A tyrosine on a helix, flanked by glutamates and nonpolar side chains, marks this site on subunit C of TupCBA, an ABC-type cobalamin/Fe3-siderophore transporter from Gammaproteobacteria. The binder is a 117-residue nanobody, numbered sequentially rather than by an antibody scheme. All structures and binding outcomes here are computed, not measured.

Target: MISIKFRGIEKSFARRKILDCVDIELASGACLLLCGKNGSGKSTLLKILAGMERPDHAEIELGGKTYSWREAKKILLHKSIYLHQSPYLFEGSVWRNLDYPLSGARAARRSEIEYALEWADLAELADENVAHLSGGERQRVALARALLRKPQVMLLDEPTANMDTDSRQRTLSLLEQLKQEGIALVVVTHDPVHFIGKGEQRLMLQSGKLTTPEEPLVAGNISELKPVSKVGS

Starting nanobody: QLQLVESGGGLVQAGGSLRLSCTASGSSRTMGWFRQGPGKEREFVASIRVSSGKTYYVDSVKGRFTISRDNAKNTLYLQMNSLKSEDTAVYYCAAGEGMLPRDYDHWGKGTRVTVSS

Folding the sequences together gives this model.
């Protein structure tokens, strides 16, 4: 079980303040949906949380100790995986891409890969060259590879963009399973309605600040809950 | 200290069926079956996520083997149909808190399955 608290994240590019004293907590089994307009700093924030982009200022609380971002950078990189919207896959087979993060004896790695292939519905594609995969299949390879690294945090940039309904549902199911394993998820998305489920917290990044959008309905007392019509946006 | 006891192994002709059972002394988030054939390393066969009931199978057994669980009896099953000689192995029941094979902390002693040609 982990909790990583970021406090006072500041970041500017060319005198433009992109992040202005942002606080955010990453907790085991939680999913944060990060929303906002293009150019609002969402990807920059994800990269800072992952240890990939240096902020102008941040304090990180981890394991009861407080660090600067620079002191925590290697720990953040070790504990987290950042997945770009178009995941990078190594040239070669699906199998090779899943074997890459593994160490140890060949037989043990084989069992790990075989499980991950079945988990991600990729078993029939194990020997397929990744250049031949659909976007949905490429995403599932990236998720299977991430599972095998056993990260504590996953930071996902538009993980369901440009997917048909079936591919999107498969990806969402895999993400829910990762959350149930205790992984902290941060998801940048333009379509938060696709991430239906209890426990997701929506955050809006606007003018360098994170805020919580108002919820139209709160399921606080199920015995008194009445049906409501959903409204599209 | 979770204890796992397998039963149901035996000799069966190719094409036949066999049902393995594993009684657990407590609960775990994930339960599964592994097997070790003659001269081979132990390999993943099937798993079930207890809370959701989701199941996973190694490709070589899909459509032939079915993993299931009786929550009331704390018992895990593996129904093995259309058995082949390459299914000959010692089958181990295992349990753990994570999804991956390396996350399994508790293992039974195993039950032997022999498939004659």
């Amino acid at each position: 079980m982990i909790s990583i608290k970021f406090r006072g994240i500041e970041k500017s590019f060319a005198r433009r303040k992109i992040l202005d004293c942002v606080d955010i907590e990453l907790a085991s089994g939680a999913c944060l949906l990060l929303c906002g307009k293009n150019g609002s700093g969402k990807s920059t924030l994800l990269k800072i949380l992952a240890g990939m982009e240096r902020p102008d200022h941040a304090e990180i609380e981890l394991g009861g100790k407080t660090y600067s971002w620079r002191e925590a950078k290697k720990i953040l990189l070790h504990k987290s995986i950042y997945l770009h919207q178009s995941p990078y896959l190594f040239e070669g087979s699906v199998w090779r891409n899943l074997d890459y993060p593994l160490s140890g004896a060949r037989a043990a790695r084989r069992s790990e890969i075989e499980y991950a292939l079945e988990w991600a519905d990729l078993a029939e594609l194990a020997d397929e060259n990744v250049a031949h995969l659909s976007g949905g299949e490429r995403q599932r390879v990236a998720l299977a590879r991430a599972l095998l690294r056993k990260p504590q945090v996953m930071l996902l940039d538009e993980p369901t963009a440009n997917m048909d309904t079936d591919s999107r549902q498969r990806t969402l199911s895999l993400l829910e399973q990762l959350k149930q394993e205790g992984i902290a998820l941060v998801v940048v998305t333009h379509d938060p309605v696709h991430f239906i489920g209890k426990g997701e917290q929506r955050l809006m990044l606007q003018s360098g600040k994170l805020t919580t959008p108002e919820e139209p309905l709160v399921a606080g007392n199920i015995s008194e809950l009445k049906p409501v019509s959903k409204v599209g946006s | 200290q979770l204890q796992l006891v397998e039963s149901g192994g035996g000799l069966v002709q190719a094409g036949g069926s066999l049902r393995l059972s594993c009684t657990a002394s407590g609960s775990s988030r994930t339960m599964g079956w592994f097997r070790q054939g003659p001269g081979k390393e132990r390999e993943f066969v099937a798993s079930i996520r207890v809370s959701s009931g989701k199941t996973y199978y190694v490709d070589s057994v899909k459509g032939r083997f079915t993993i299931s669980r009786d929550n009331a009896k704390n018992t895990l099953y593996l129904q093995m149909n259309s058995l082949k000689s390459e299914d000959t192995a010692v089958y181990y029941c295992a349990a753990g808190e994570g999804m991956l094979p390396r996350d399994y902390d508790h293992w039974g002693k195993g039950t032997r399955v022999t498939v004659s040609s």

Each mutant is made from and compared with the parent sequence, the best design so far.

## Arg49Lys

Problem: Binder Arg49 forms a salt bridge with target Glu181. After Arg49Lys, does predicted binding go down?

Solution: No, it stays about level, and the parent sequence stands. Lysine keeps the bridge and adds a hydrogen bond to target Gln180, suggesting that either positive side chain serves.

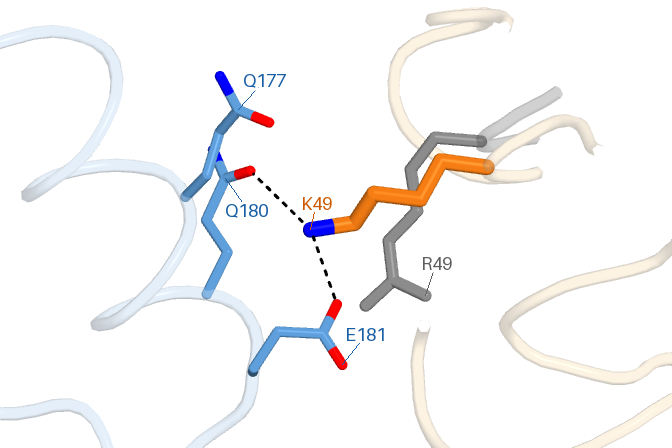
Arg49Lys, with the old side chain gray, the new one orange, and target Gln177, Gln180 and Glu181 blue. Dashes in these pictures mark polar contacts in a single prediction; the discussion ignores those that don't recur across predictions.

## Arg102Thr

Problem: Binder Arg102 meets target Glu112 through packing, a salt bridge and a backbone hydrogen bond. It also hydrogen-bonds to the target's Leu148 backbone and rests against like-charged Lys150. Is Arg102Thr predicted to strengthen or weaken binding?

Solution: It is predicted to weaken it greatly and is dropped. No reliable binding arrangement emerges. Short, neutral threonine probably cannot replace arginine's reach and charge.

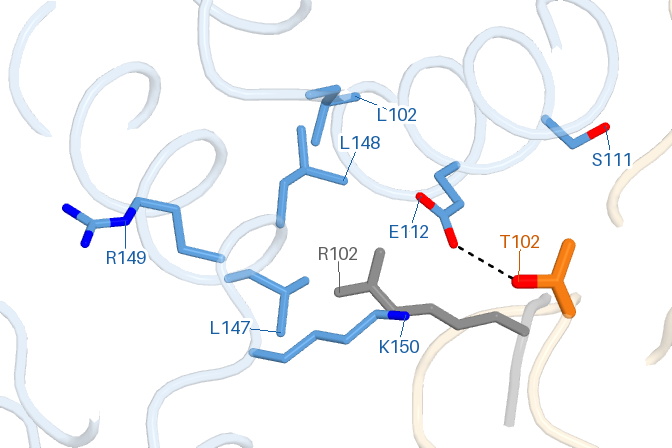
Arg102Thr among target residues including Glu112, Leu148 and Lys150.

## Lys54Thr and Pro101His

Problem: Binder Lys54 hydrogen-bonds to target Ser173, while Pro101 nestles against target Ser111, Glu112 and Tyr115. Do Lys54Thr and Pro101His sacrifice binding strength?

Solution: Yes, much predicted strength is lost, and neither edit is kept. The nanobody's placement becomes uncertain. Histidine may crowd the helix, though either edit could be responsible.

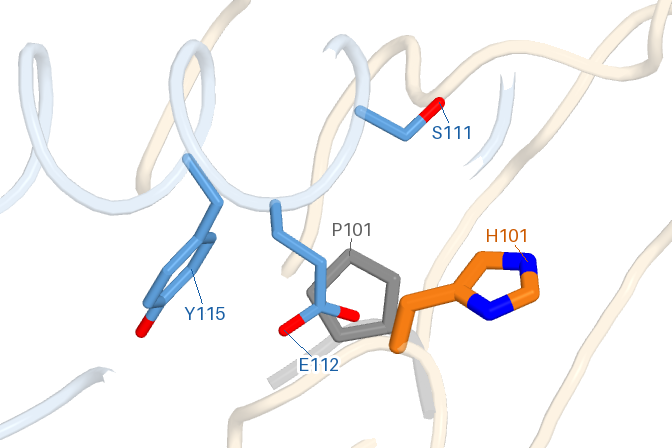
Pro101His overlaid on the parent sequence's pose, beside target Ser111, Glu112 and Tyr115.

## Tyr56Thr

Problem: Binder Tyr56 lies against target Tyr115, Glu118 and Trp119 and hydrogen-bonds to Gln177. Which way, if any, does Tyr56Thr move binding?

Solution: Upward: predicted binding improves, and the edit joins the parent sequence. Threonine retains only the Tyr115 and Glu118 contacts, but binder Asp59 gains a backbone hydrogen bond to Glu118. A smaller side chain may let this stretch settle against the helix.

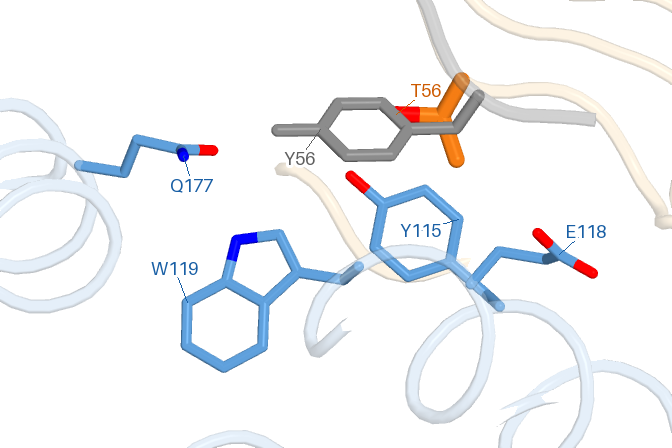
Tyr56Thr with target Tyr115, Glu118, Trp119 and Gln177.

## Met99Ile

Problem: Binder Met99 touches target Tyr115, Trp119, Leu147 and Glu181. Would Met99Ile strengthen the nanobody's grip?

Solution: No, the modelled grip weakens, so methionine stays. Isoleucine keeps the other contacts but loses Trp119. Its shorter, branched side chain probably cannot follow flexible methionine into this largely nonpolar patch.

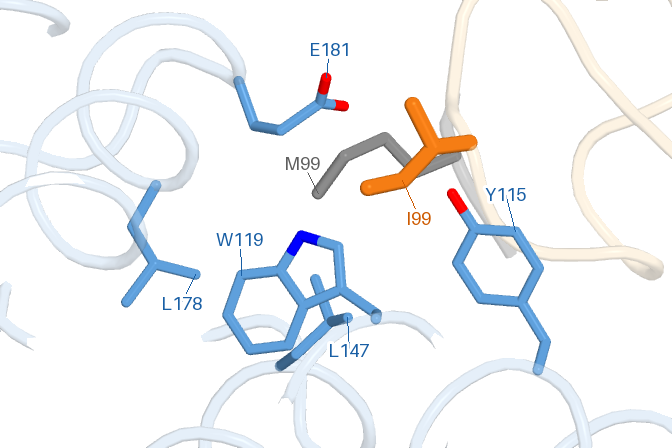
Met99Ile near target Tyr115, Trp119, Leu147 and Glu181.

## Glu97Tyr and Pro101Lys

Problem: Binder Glu97 only grazes target Glu181, whereas Pro101 sits against target Ser111, Glu112 and Tyr115. After Glu97Tyr and Pro101Lys, does binding go down?

Solution: Yes, predicted binding falls sharply, and both are discarded. No dependable complex is available to explain why. Losing proline's rigidity might outweigh any attraction between lysine and Glu112, but the new tyrosine could also interfere.

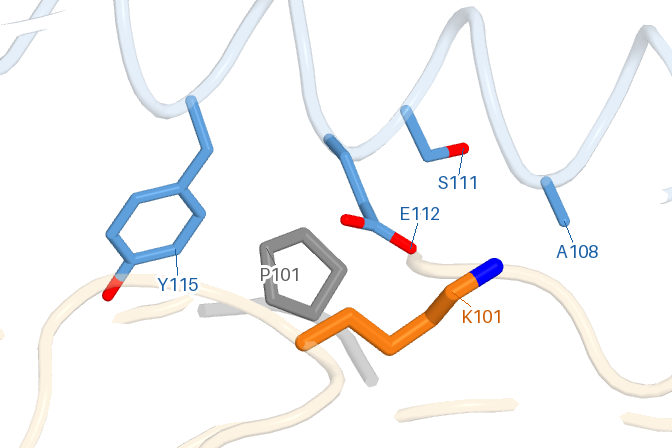
Pro101Lys beside target Ala108, Ser111, Glu112 and Tyr115.

## Ser47Asp

Problem: Binder Ser47 lightly brushes target Tyr115. Is Ser47Asp predicted to strengthen or weaken binding?

Solution: It is predicted to weaken it severely, so serine remains. The nanobody no longer docks convincingly. One plausible cause is the cost of burying a negative charge beside the aromatic ring.

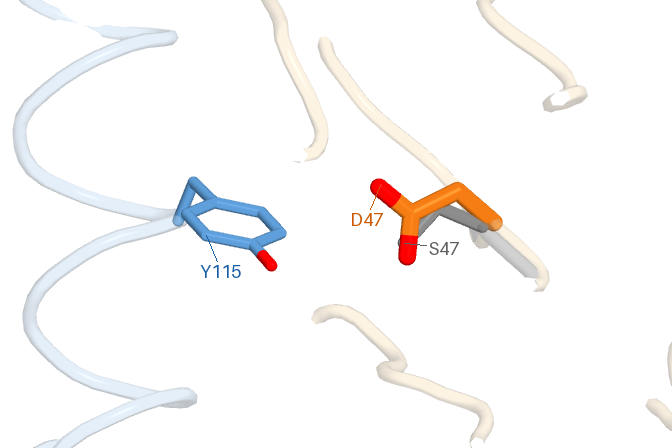
Ser47Asp superimposed on the parent sequence's pose, next to target Tyr115.

## Thr56Leu and Asp103Glu

Problem: Binder Thr56 contacts target Tyr115 and Glu118, and Asp103 forms a salt bridge with target Lys150. Do Thr56Leu and Asp103Glu sacrifice binding strength?

Solution: No, predicted strength improves, and both are carried forward. Leucine adds contact with target Trp119, while glutamate keeps the bridge and also leans against Lys150, though it approaches like-charged target Glu181. Binder Arg102 no longer presses near Lys150, and binder Asp59 loses contact with target Ala123. Fuller nonpolar packing or less repulsion at Lys150 could explain the gain; neither edit can be credited alone.

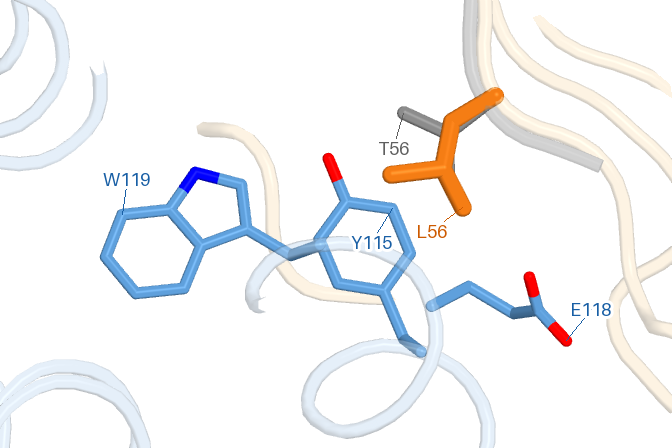
Thr56Leu with target Tyr115, Glu118 and Trp119.

## Leu56Arg and Pro101Tyr

Problem: Binder Leu56 rests on target Tyr115, Glu118 and Trp119, and Pro101 on target Ser111, Glu112 and Tyr115. In which direction, if any, do Leu56Arg and Pro101Tyr shift binding?

Solution: Downward: predicted binding deteriorates greatly, and the parent sequence stands. The new contacts cannot be trusted. Both side chains are larger and may overfill the space around Tyr115.

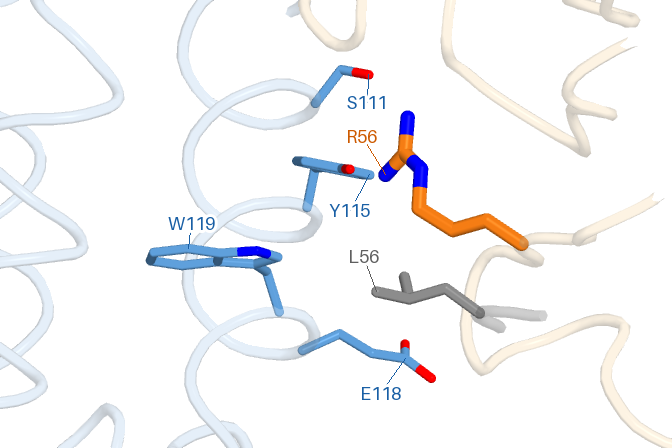
Leu56Arg near target Ser111, Tyr115, Glu118 and Trp119.

## Gly98His and Pro101Asn

Problem: Binder Gly98 scarcely reaches target Glu181, while Pro101, in the same loop, meets target Ser111, Glu112 and Tyr115. Would Gly98His with Pro101Asn strengthen the grip?

Solution: No, the computed grip is far weaker, and neither edit survives. The binding geometry is unresolved. Glycine permits unusual backbone angles and proline restricts the backbone, so replacing either could distort the loop.

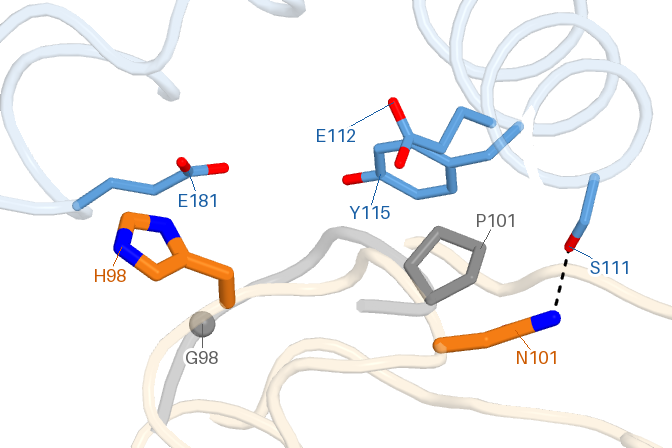
Gly98His and Pro101Asn with target Ser111, Glu112, Tyr115 and Glu181.

## Leu56Tyr

Problem: Binder Leu56 touches target Tyr115, Glu118 and Trp119. After Leu56Tyr, does predicted binding go down?

Solution: Yes, it does, so leucine stays. Tyrosine keeps those neighbours and regains its hydrogen bond to target Gln177. However, binder Lys54 loses contact with Gln177, and binder Asp59 loses its backbone hydrogen bond to Glu118. This fits the earlier threonine result: the large ring may keep nearby residues from settling.

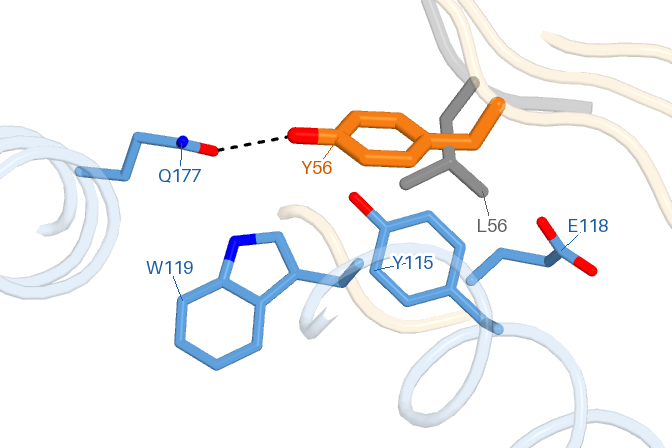
Leu56Tyr beside target Tyr115, Glu118, Trp119 and Gln177.

## Ser47Ile

Problem: Binder Ser47 makes only marginal contact with target Tyr115. Is Ser47Ile predicted to strengthen or weaken binding?

Solution: It is predicted to weaken it and is set aside. Isoleucine presses against Tyr115, and binder Phe44 gains contact with target Glu114. Meanwhile, target Glu181 loses its hydrogen bond to the binder's Met99 backbone and its closeness to binder Glu103. Together with the aspartate result, this suggests that extra bulk here disturbs the fit.

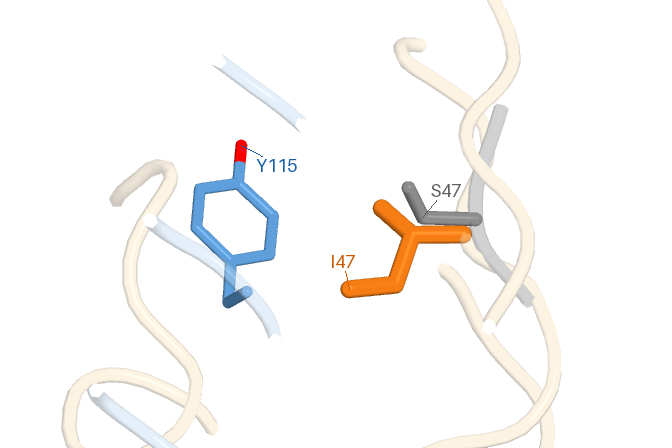
Ser47Ile next to target Tyr115.

## Lys54Ser and Pro101Asn

Problem: Binder Lys54 now lies against target Gln177, and Pro101 against target Ser111, Glu112 and Tyr115. Do Lys54Ser and Pro101Asn sacrifice binding strength?

Solution: Yes, predicted strength drops steeply, and both are rejected. No credible placement is found. Every mutant lacking Pro101 fares similarly, which implicates the proline, although each also carries another edit.

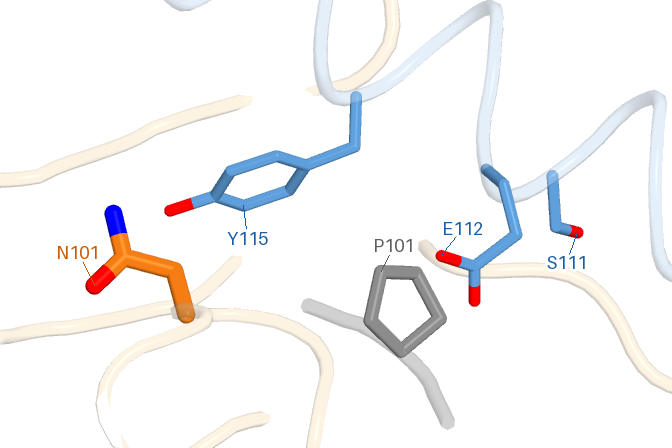
Pro101Asn overlaid on the parent sequence's pose, with target Ser111, Glu112 and Tyr115.

## Tyr104Leu

Problem: Binder Tyr104 has no consistent contact with the target. Which way, if any, does Tyr104Leu move binding?

Solution: Upward: predicted binding improves, and the edit is kept. Leucine makes no lasting contact either. Elsewhere, binder Phe44 gains packing against target Ser111, as does binder Lys62 against target Glu118. The backbone hydrogen bond of binder Met99 switches from target Glu181 to Tyr115. The effect seems indirect, perhaps through loop shape.

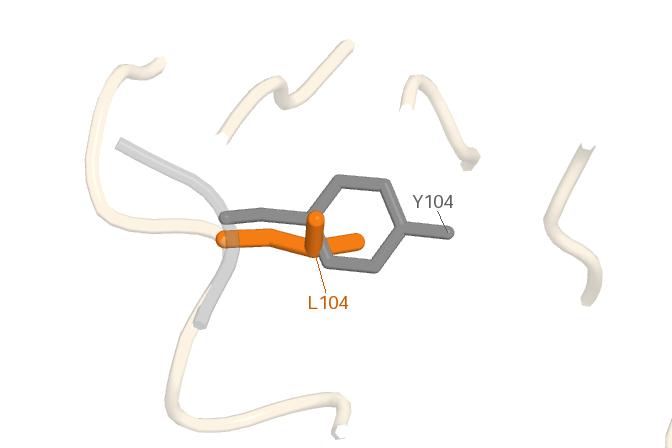
Tyr104Leu, with no target residue close enough to be drawn.

## What this target wants

The best design carries Tyr56Leu, Asp103Glu and Tyr104Leu. It is predicted to bind far better than the starting nanobody, with a confidently modelled interface.

Final nanobody: QLQLVESGGGLVQAGGSLRLSCTASGSSRTMGWFRQGPGKEREFVASIRVSSGKTLYVDSVKGRFTISRDNAKNTLYLQMNSLKSEDTAVYYCAAGEGMLPRELDHWGKGTRVTVSS

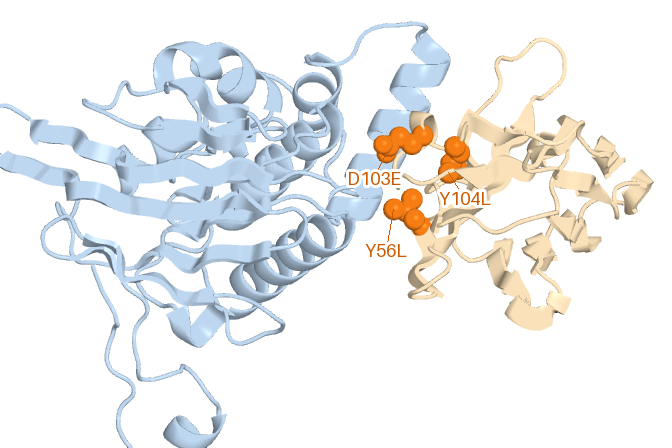
The whole final complex, with the target pale blue, the binder pale orange, and the changed side chains Leu56, Glu103 and Leu104 as orange spheres.

The predictions favor a nonpolar cluster around target Tyr115, built from binder Phe44, Leu56, Met99, Leu100 and Pro101. They prefer leucine or threonine over tyrosine at 56, flexible methionine over isoleucine at 99, and small serine at 47. Just outside the contact surface, leucine outperforms tyrosine at 104.

Around this cluster, the favored design pairs opposite charges: binder Arg102 with target Glu112, Lys62 with Glu118, Glu103 with Lys150, and Arg49 with Glu181, where lysine does about as well. The predictions argue against shortening and neutralizing Arg102, adding charge or bulk at 47 and, on the evidence of paired edits only, replacing Pro101.